The starting design is a 66-residue minibinder with two helices, set against a sigma factor-like helix-turn-helix DNA-binding protein from an unclassified Adlercreutzia.

Target: MTGGGVSSFLSYLRRFSFFSGVIHMHIASNAEQMRIAKTDAARSYLNDVVRLHKRAEQAQTEYRLAVEHAGGVSGIDYARDKVMTSVSPDAIPNAIIKYDDLLDTAIQLTAIAEEAVDTALNLISGLSFEEASVLRMRYILGLTVKEIATGLYMSERTAARRINDGLANLYDAGLPAEYRINRERAA

Starting binder: SKKKKLAIEYLKARIEYGKAMEEAFLYRALNGGTNDEELKKLEKKEKKAKKKYKRARKKYQEYKKQ

The two are predicted to dock like this:
Amino acid sequence: MTGGGVSSFLSYLRRFSFFSGVIHMHIASNAEQMRIAKTDAARSYLNDVVRLHKRAEQAQTEYRLAVEHAGGVSGIDYARDKVMTSVSPDAIPNAIIKYDDLLDTAIQLTAIAEEAVDTALNLISGLSFEEASVLRMRYILGLTVKEIATGLYMSERTAARRINDGLANLYDAGLPAEYRINRERAA
Amino acid sequence: SKKKKLAIEYLKARIEYGKAMEEAFLYRALNGGTNDEELKKLEKKEKKAKKKYKRARKKYQEYKKQ
């Protein structure tokens, strides 16, 4: 992987691992190698967006569960200042600090994820309706290829191909700089 | 506190907007992009939630800048 030009070729071979018990060596052309590199770059970008999105959702869930764990009957569970200041003095300061930390974390991560997701959705929106739909289903909503295929009445092979075509086209639409392939190798 | 109240409203509005956005998208994607009455209802719900969210975000951000 860290070798010179041969490592690109070996990376390609490793990504097409095959379970059938018959392995055919296929030497990809330069154009095929570039397309694989483009799809890999776009996939890496969308996976990072998904990672940010999931972290934000986890923080939102942690805050919600913390509030529900401390909550009471509807209407009473938010009589906060009066009840909290008159209850156990040792428990209240620590609980208040933890709530503020969880809320601040949820807000911060939500803002970061929103920016990343909005950017990704704007790029995806420049693709065909079909490609934009499968990319958003796969990477923003986290549906499996099987679930996408079932929902759109197509084979898993067709869904996977459409996802890969969409990824290559997403790269050409203009990924953020840190995800772009070295310019000297662009076809 | 006021900062906390605004932050809670911002977060709640974001979650509501996210759900409405997902619902409208899935309906459209699964129904071939057809612009029928159900999609119109979902898009209206999404637009209303987005407006509420942007308002809550602006209030929180303006208070935080003080």

The binder's first helix supplies most of the interface. Its A7 and L11 lie against target I107 and its neighbours, while F25 rests farther along on target S133, R136, M137 and L141. From the second helix, Y53 and R57 reach target E114. All structures and changes in binding here are predictions, not measurements. Each step edits the baseline, the best binder so far.

## Step 1: Positions 25 and 28

In the F25Q+R28A variant, the predicted bond with the target is weaker than in the baseline. Glutamine keeps target R136 but gives up the ring's contacts with S133, M137 and L141, and alanine hardly reaches target F129. Lost nonpolar surface is a plausible cause, though the edits are not separated.

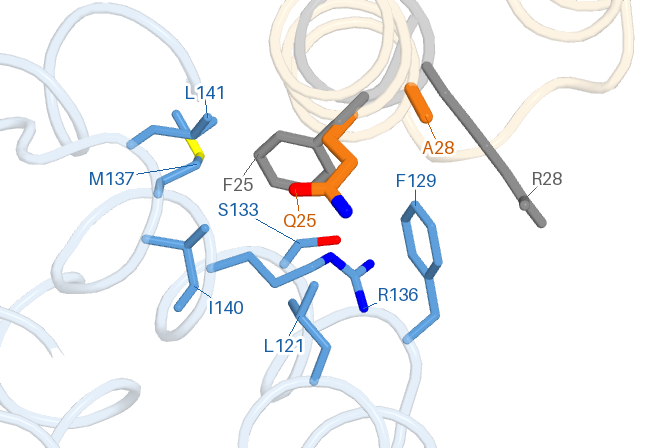
F25Q+R28A near target F129, R136, M137 and L141, with old side chains gray, new ones orange and target residues blue. Here and below, any dashes link polar atoms that lie close in one sampled model; only those that persist from model to model count as bonds in the text.

## Step 2: Position 48

The K48E form is predicted to perform on a par with the baseline. Neither side chain at this second-helix position makes steady contact with the target, which probably explains why reversing the charge matters little.

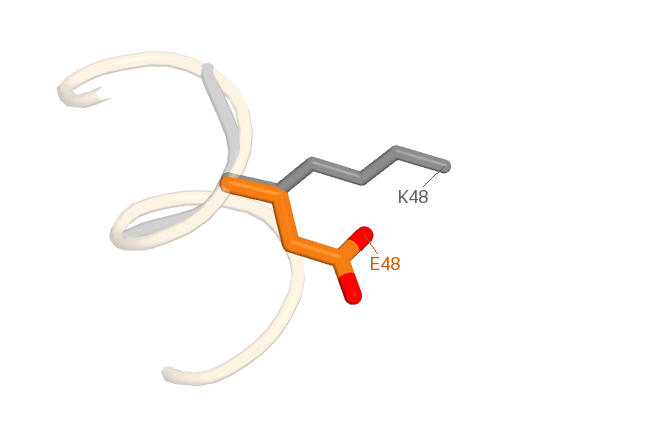
K48E, with no target residue close enough to draw.

## Step 3: Positions 7, 11 and 22

The A7V+L11M+E22N variant's modelled binding falls far below the baseline's. Valine still meets target L103 and I107, and asparagine target L141, but methionine loses target Y63. Binder I8, Y10 and I15 also shed contacts, suggesting that the first helix sits less snugly.

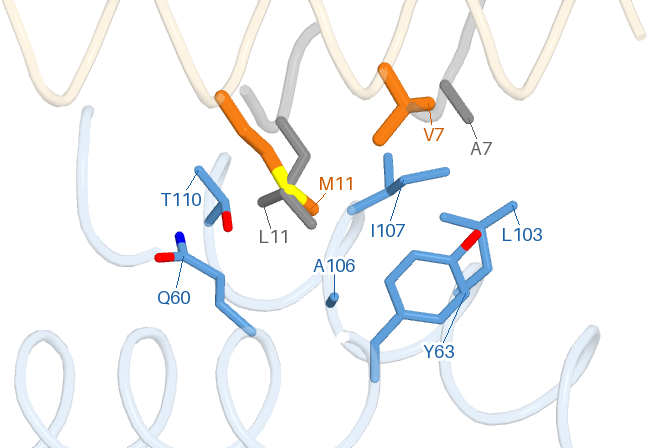
A7V+L11M beside target Q60, Y63, L103 and I107.

## Step 4: Position 25

Carrying F25H, the binder greatly underperforms the baseline in predicted binding. Histidine hydrogen-bonds to target R136 but leaves S133, M137 and L141. A smaller, polar ring appears to be a poor substitute on this partly hydrophobic patch.

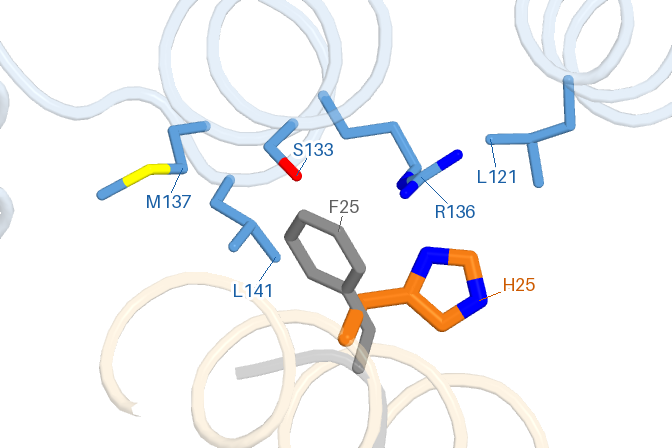
F25H beside target S133, R136, M137 and L141.

## Step 5: Position 7

A7Y sharply weakens predicted binding, and the variant has no reliable placement on the target. Alanine fits against target L103 and I107, where there is probably too little room for a ring.

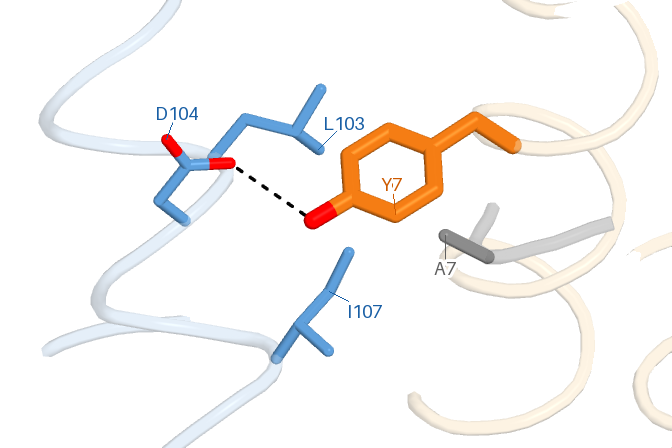
A7Y beside target L103, D104 and I107.

## Step 6: Positions 4 and 28

With K4S+R28L, the computed bond is about as strong as the baseline's. Serine drops the salt bridge to target D100, while leucine maintains contact with target F129. Binder F25 loses much of its packing, but new contacts from binder I8, L11 and M21 may compensate.

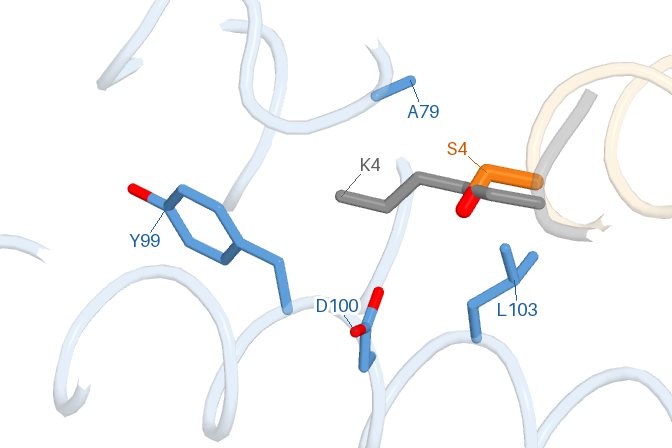
K4S near target Y99, D100 and L103.

## Step 7: Position 22

The E22V form is expected to perform far worse than the baseline. Glutamate lies against target L141, yet the more hydrophobic valine yields no dependable pose. That contact does not explain the loss, although valine's branched side chain may suit the helix poorly.

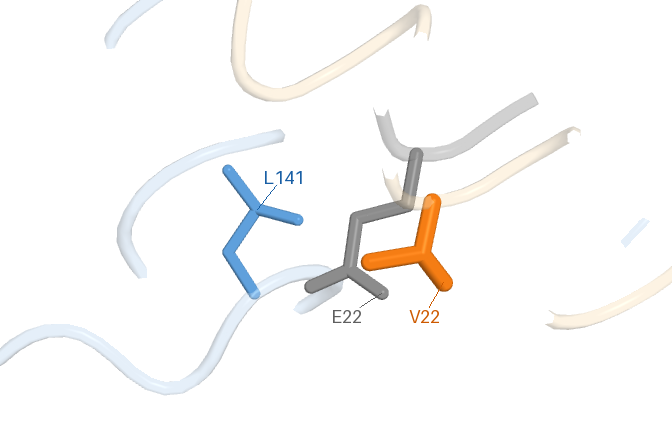
E22V beside target L141.

## Step 8: Position 53

The Y53K variant's predicted binding underperforms the baseline. Lysine replaces tyrosine's hydrogen bond to target E114 with a salt bridge. Binder R14 also pairs with E114, while R57 loses its bridge, so the positive side chains may be competing for one partner.

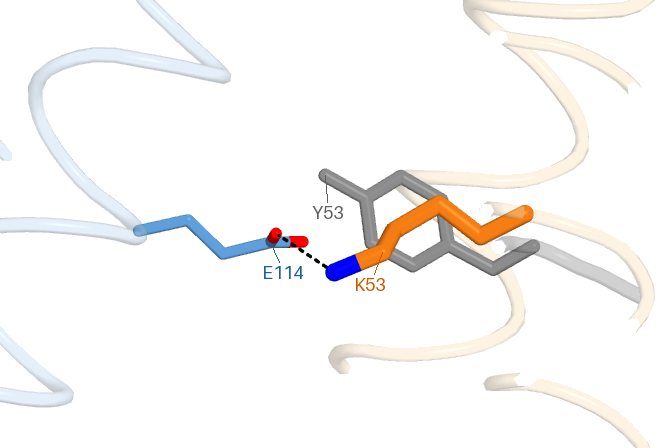
Y53K beside target E114.

## Step 9: Positions 11 and 25

Carrying L11V+F25W, the binder trails the baseline badly in modelled binding and finds no trustworthy pose. Valine may underfill the site around target Q60 and I107, or tryptophan may crowd target M137 and L141.

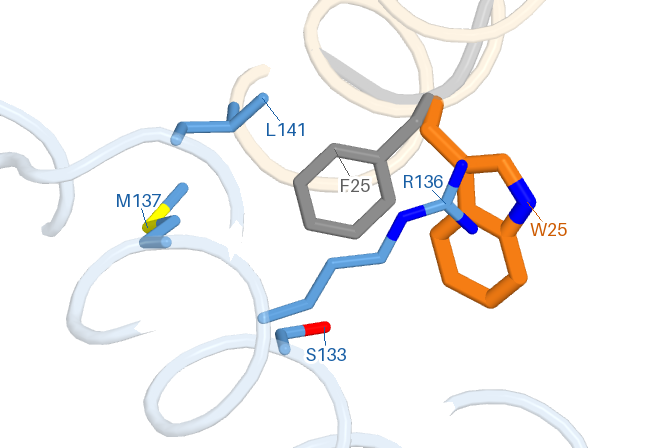
F25W, laid onto the earlier design's pose, with target S133, R136, M137 and L141.

## Step 10: Position 8

I8N improves predicted binding and enters the baseline. Isoleucine rests on target L103, whereas asparagine hydrogen-bonds to target Y63. A small amide seems well suited to a position within reach of the tyrosine's hydroxyl.

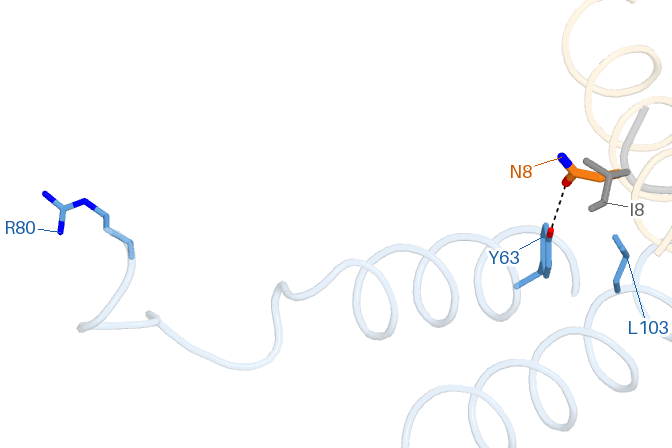
I8N near target Y63, R80 and L103.

## Step 11: Positions 14, 21 and 61

In the R14F+M21R+Q61F variant, the predicted bond is about as strong as in the baseline. F14 trades a salt bridge with target E114 for added packing on target H53, and F61 reaches target I107. R21 meets target L121 but approaches the like-charged R136. Gains and costs may cancel.

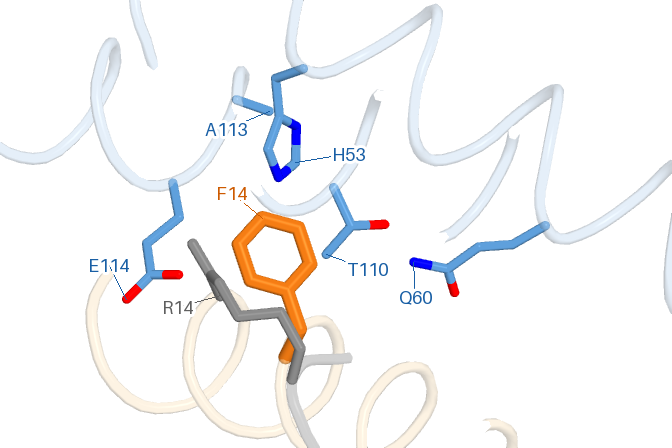
R14F beside target H53, T110, A113 and E114.

## Step 12: Positions 11, 15 and 22

The L11F+I15K+E22N form is predicted to perform better than the baseline, and all three edits carry forward. Phenylalanine leaves target Y63 but adds L103 and A106 to Q60 and I107, plausibly filling the site better. K15 releases target Q60, and N22 stays on target L141.

Binder K3 gains a salt bridge to target D100 and binder Y10 a hydrogen bond to target E114, while N8 loses its bond to target Y63. No edit can be credited alone.

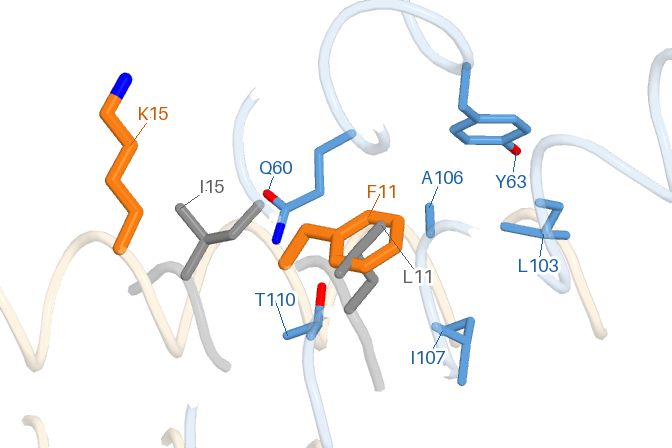
L11F+I15K near target Q60, L103, A106 and I107.

## Step 13: Position 21

The M21R variant's computed binding parallels the baseline. Arginine retains target L121 and forms salt bridges with target E114 and D118. Repulsion from nearby target R136 may offset them.

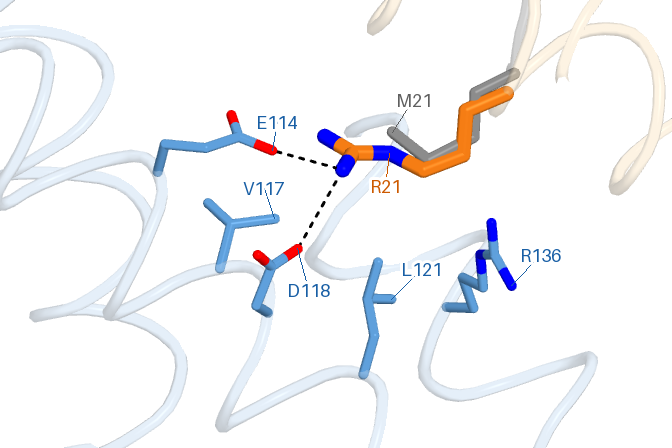
M21R among target E114, D118, L121 and R136.

## Step 14: Position 28

Carrying R28N, the binder matches the baseline in predicted binding. Asparagine only grazes target F129, so arginine's contact there appears dispensable. This points to F25Q as the likelier cause of the loss in step 1.

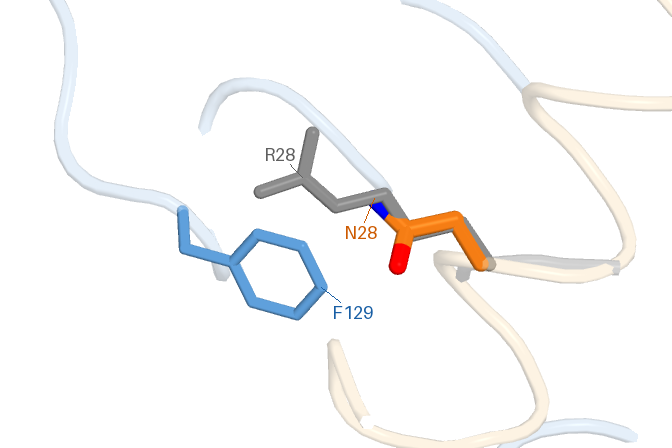
R28N beside target F129.

## Step 15: Positions 7, 11 and 57

A7I+F11Y+R57K severely weakens predicted binding, leaving the pose uncertain. Isoleucine adds bulk by target L103, and tyrosine brings a hydroxyl to the largely nonpolar site at target A106 and I107. Either seems a likelier cause than replacing binder R57, which only brushes target E114 in this baseline.

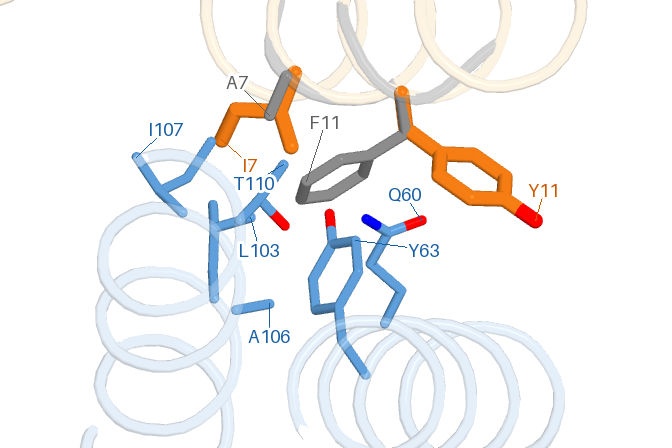
A7I+F11Y, laid onto the earlier design's pose, with target Q60, L103, A106 and I107.

## Step 16: Positions 10, 11 and 33

With Y10Q+F11V+G33Y, the modelled bond is far weaker than the baseline's, and no convincing pose emerges. The binder loses the rings covering target L103, I107 and T110, while its loop gains bulk near target F129. Lost aromatic packing is a reasonable but unconfirmed explanation.

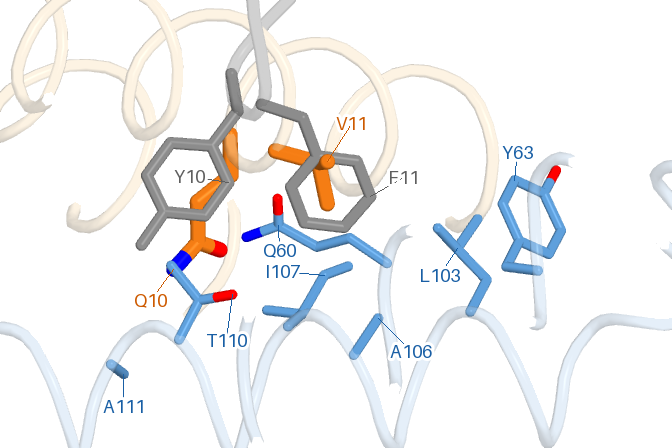
Y10Q+F11V near target L103, A106, I107 and T110.

## Step 17: Positions 14 and 53

The R14F+Y53L form is predicted to perform better than the baseline and replaces it. F14 spreads across target H53, T110, A113 and E114, and L53 lies against E114. Both give up polar bonds to that glutamate, while binder K50 gains a salt bridge to target D118. Broader packing may outweigh the lost bonds, but R14F also appeared in the neutral step 11, so the credit stays with the pair.

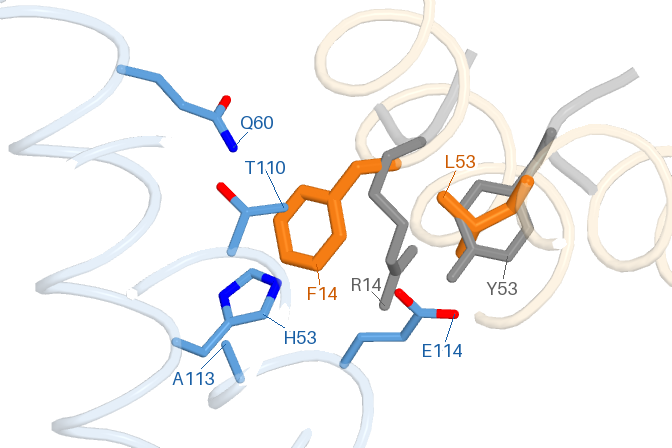
R14F+Y53L near target H53, T110, A113 and E114.

## Step 18: Positions 8, 26 and 33

The N8V+L26M+G33I variant's predicted binding is level with the baseline. V8 makes no steady contact, but N8 by now scarcely reaches target Y63. M26 adds target M137 to L141, and I33 meets target F129 as binder R28 leaves it, for no net benefit.

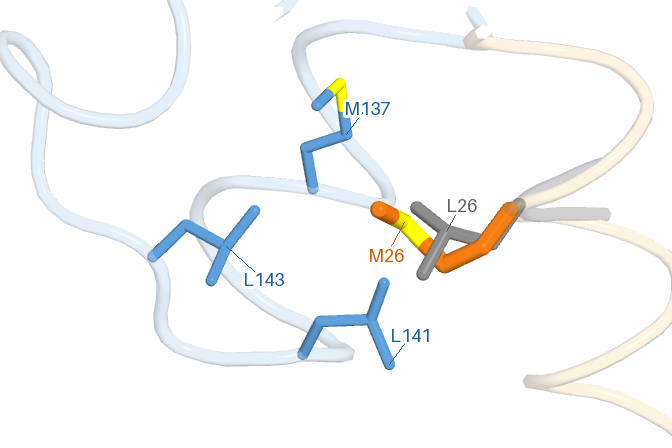
L26M beside target M137, L141 and L143.

## What the target wants

The best design comes from step 17 and carries I8N+L11F+R14F+I15K+E22N+Y53L. It is predicted to bind far better than the start, with a confidently modelled interface.

Final binder: SKKKKLANEYFKAFKEYGKAMNEAFLYRALNGGTNDEELKKLEKKEKKAKKKLKRARKKYQEYKKQ

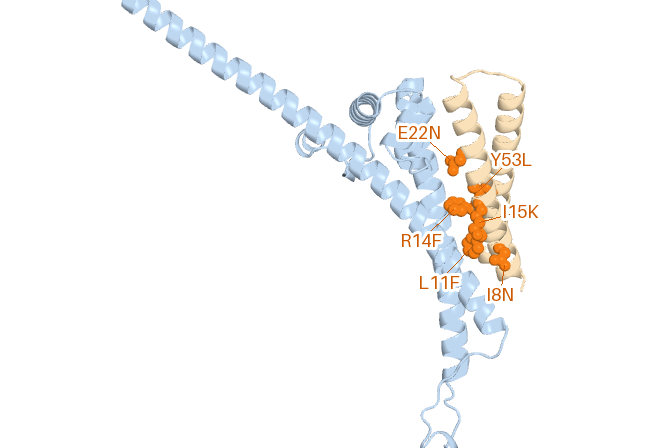
The final complex, with the target pale blue, the binder pale orange and side chains that differ from the start as orange spheres.

The predictions favor an aromatic face on the binder's first helix. Y10, F11 and F14 cover the target surface formed by H53, Q60 and the stretch from L103 to E114, although their contributions are not isolated. Phenylalanine at binder position 25 covers the second patch, around target M137 and L141. Beside these rings, position 7 is best left as alanine.

Around that core, the favored design has asparagine at positions 8 and 22, though the benefit at 8 may fade once its hydrogen bond is lost. Leucine at 53 packs against target E114, and binder K3, K50 and R57 pair with the target's acidic D100, D104, D118 and E114. Binder positions 21, 28 and 48 tolerate the single edits tried.

The predictions argue against bulk at binder position 7, valine at 22, polar replacements at 25 and lysine at 53. Valine, methionine or tyrosine at 11 and tryptophan at 25 are also suspect, though seen only alongside other edits. Extra salt bridges alone bring no predicted gain in these steps.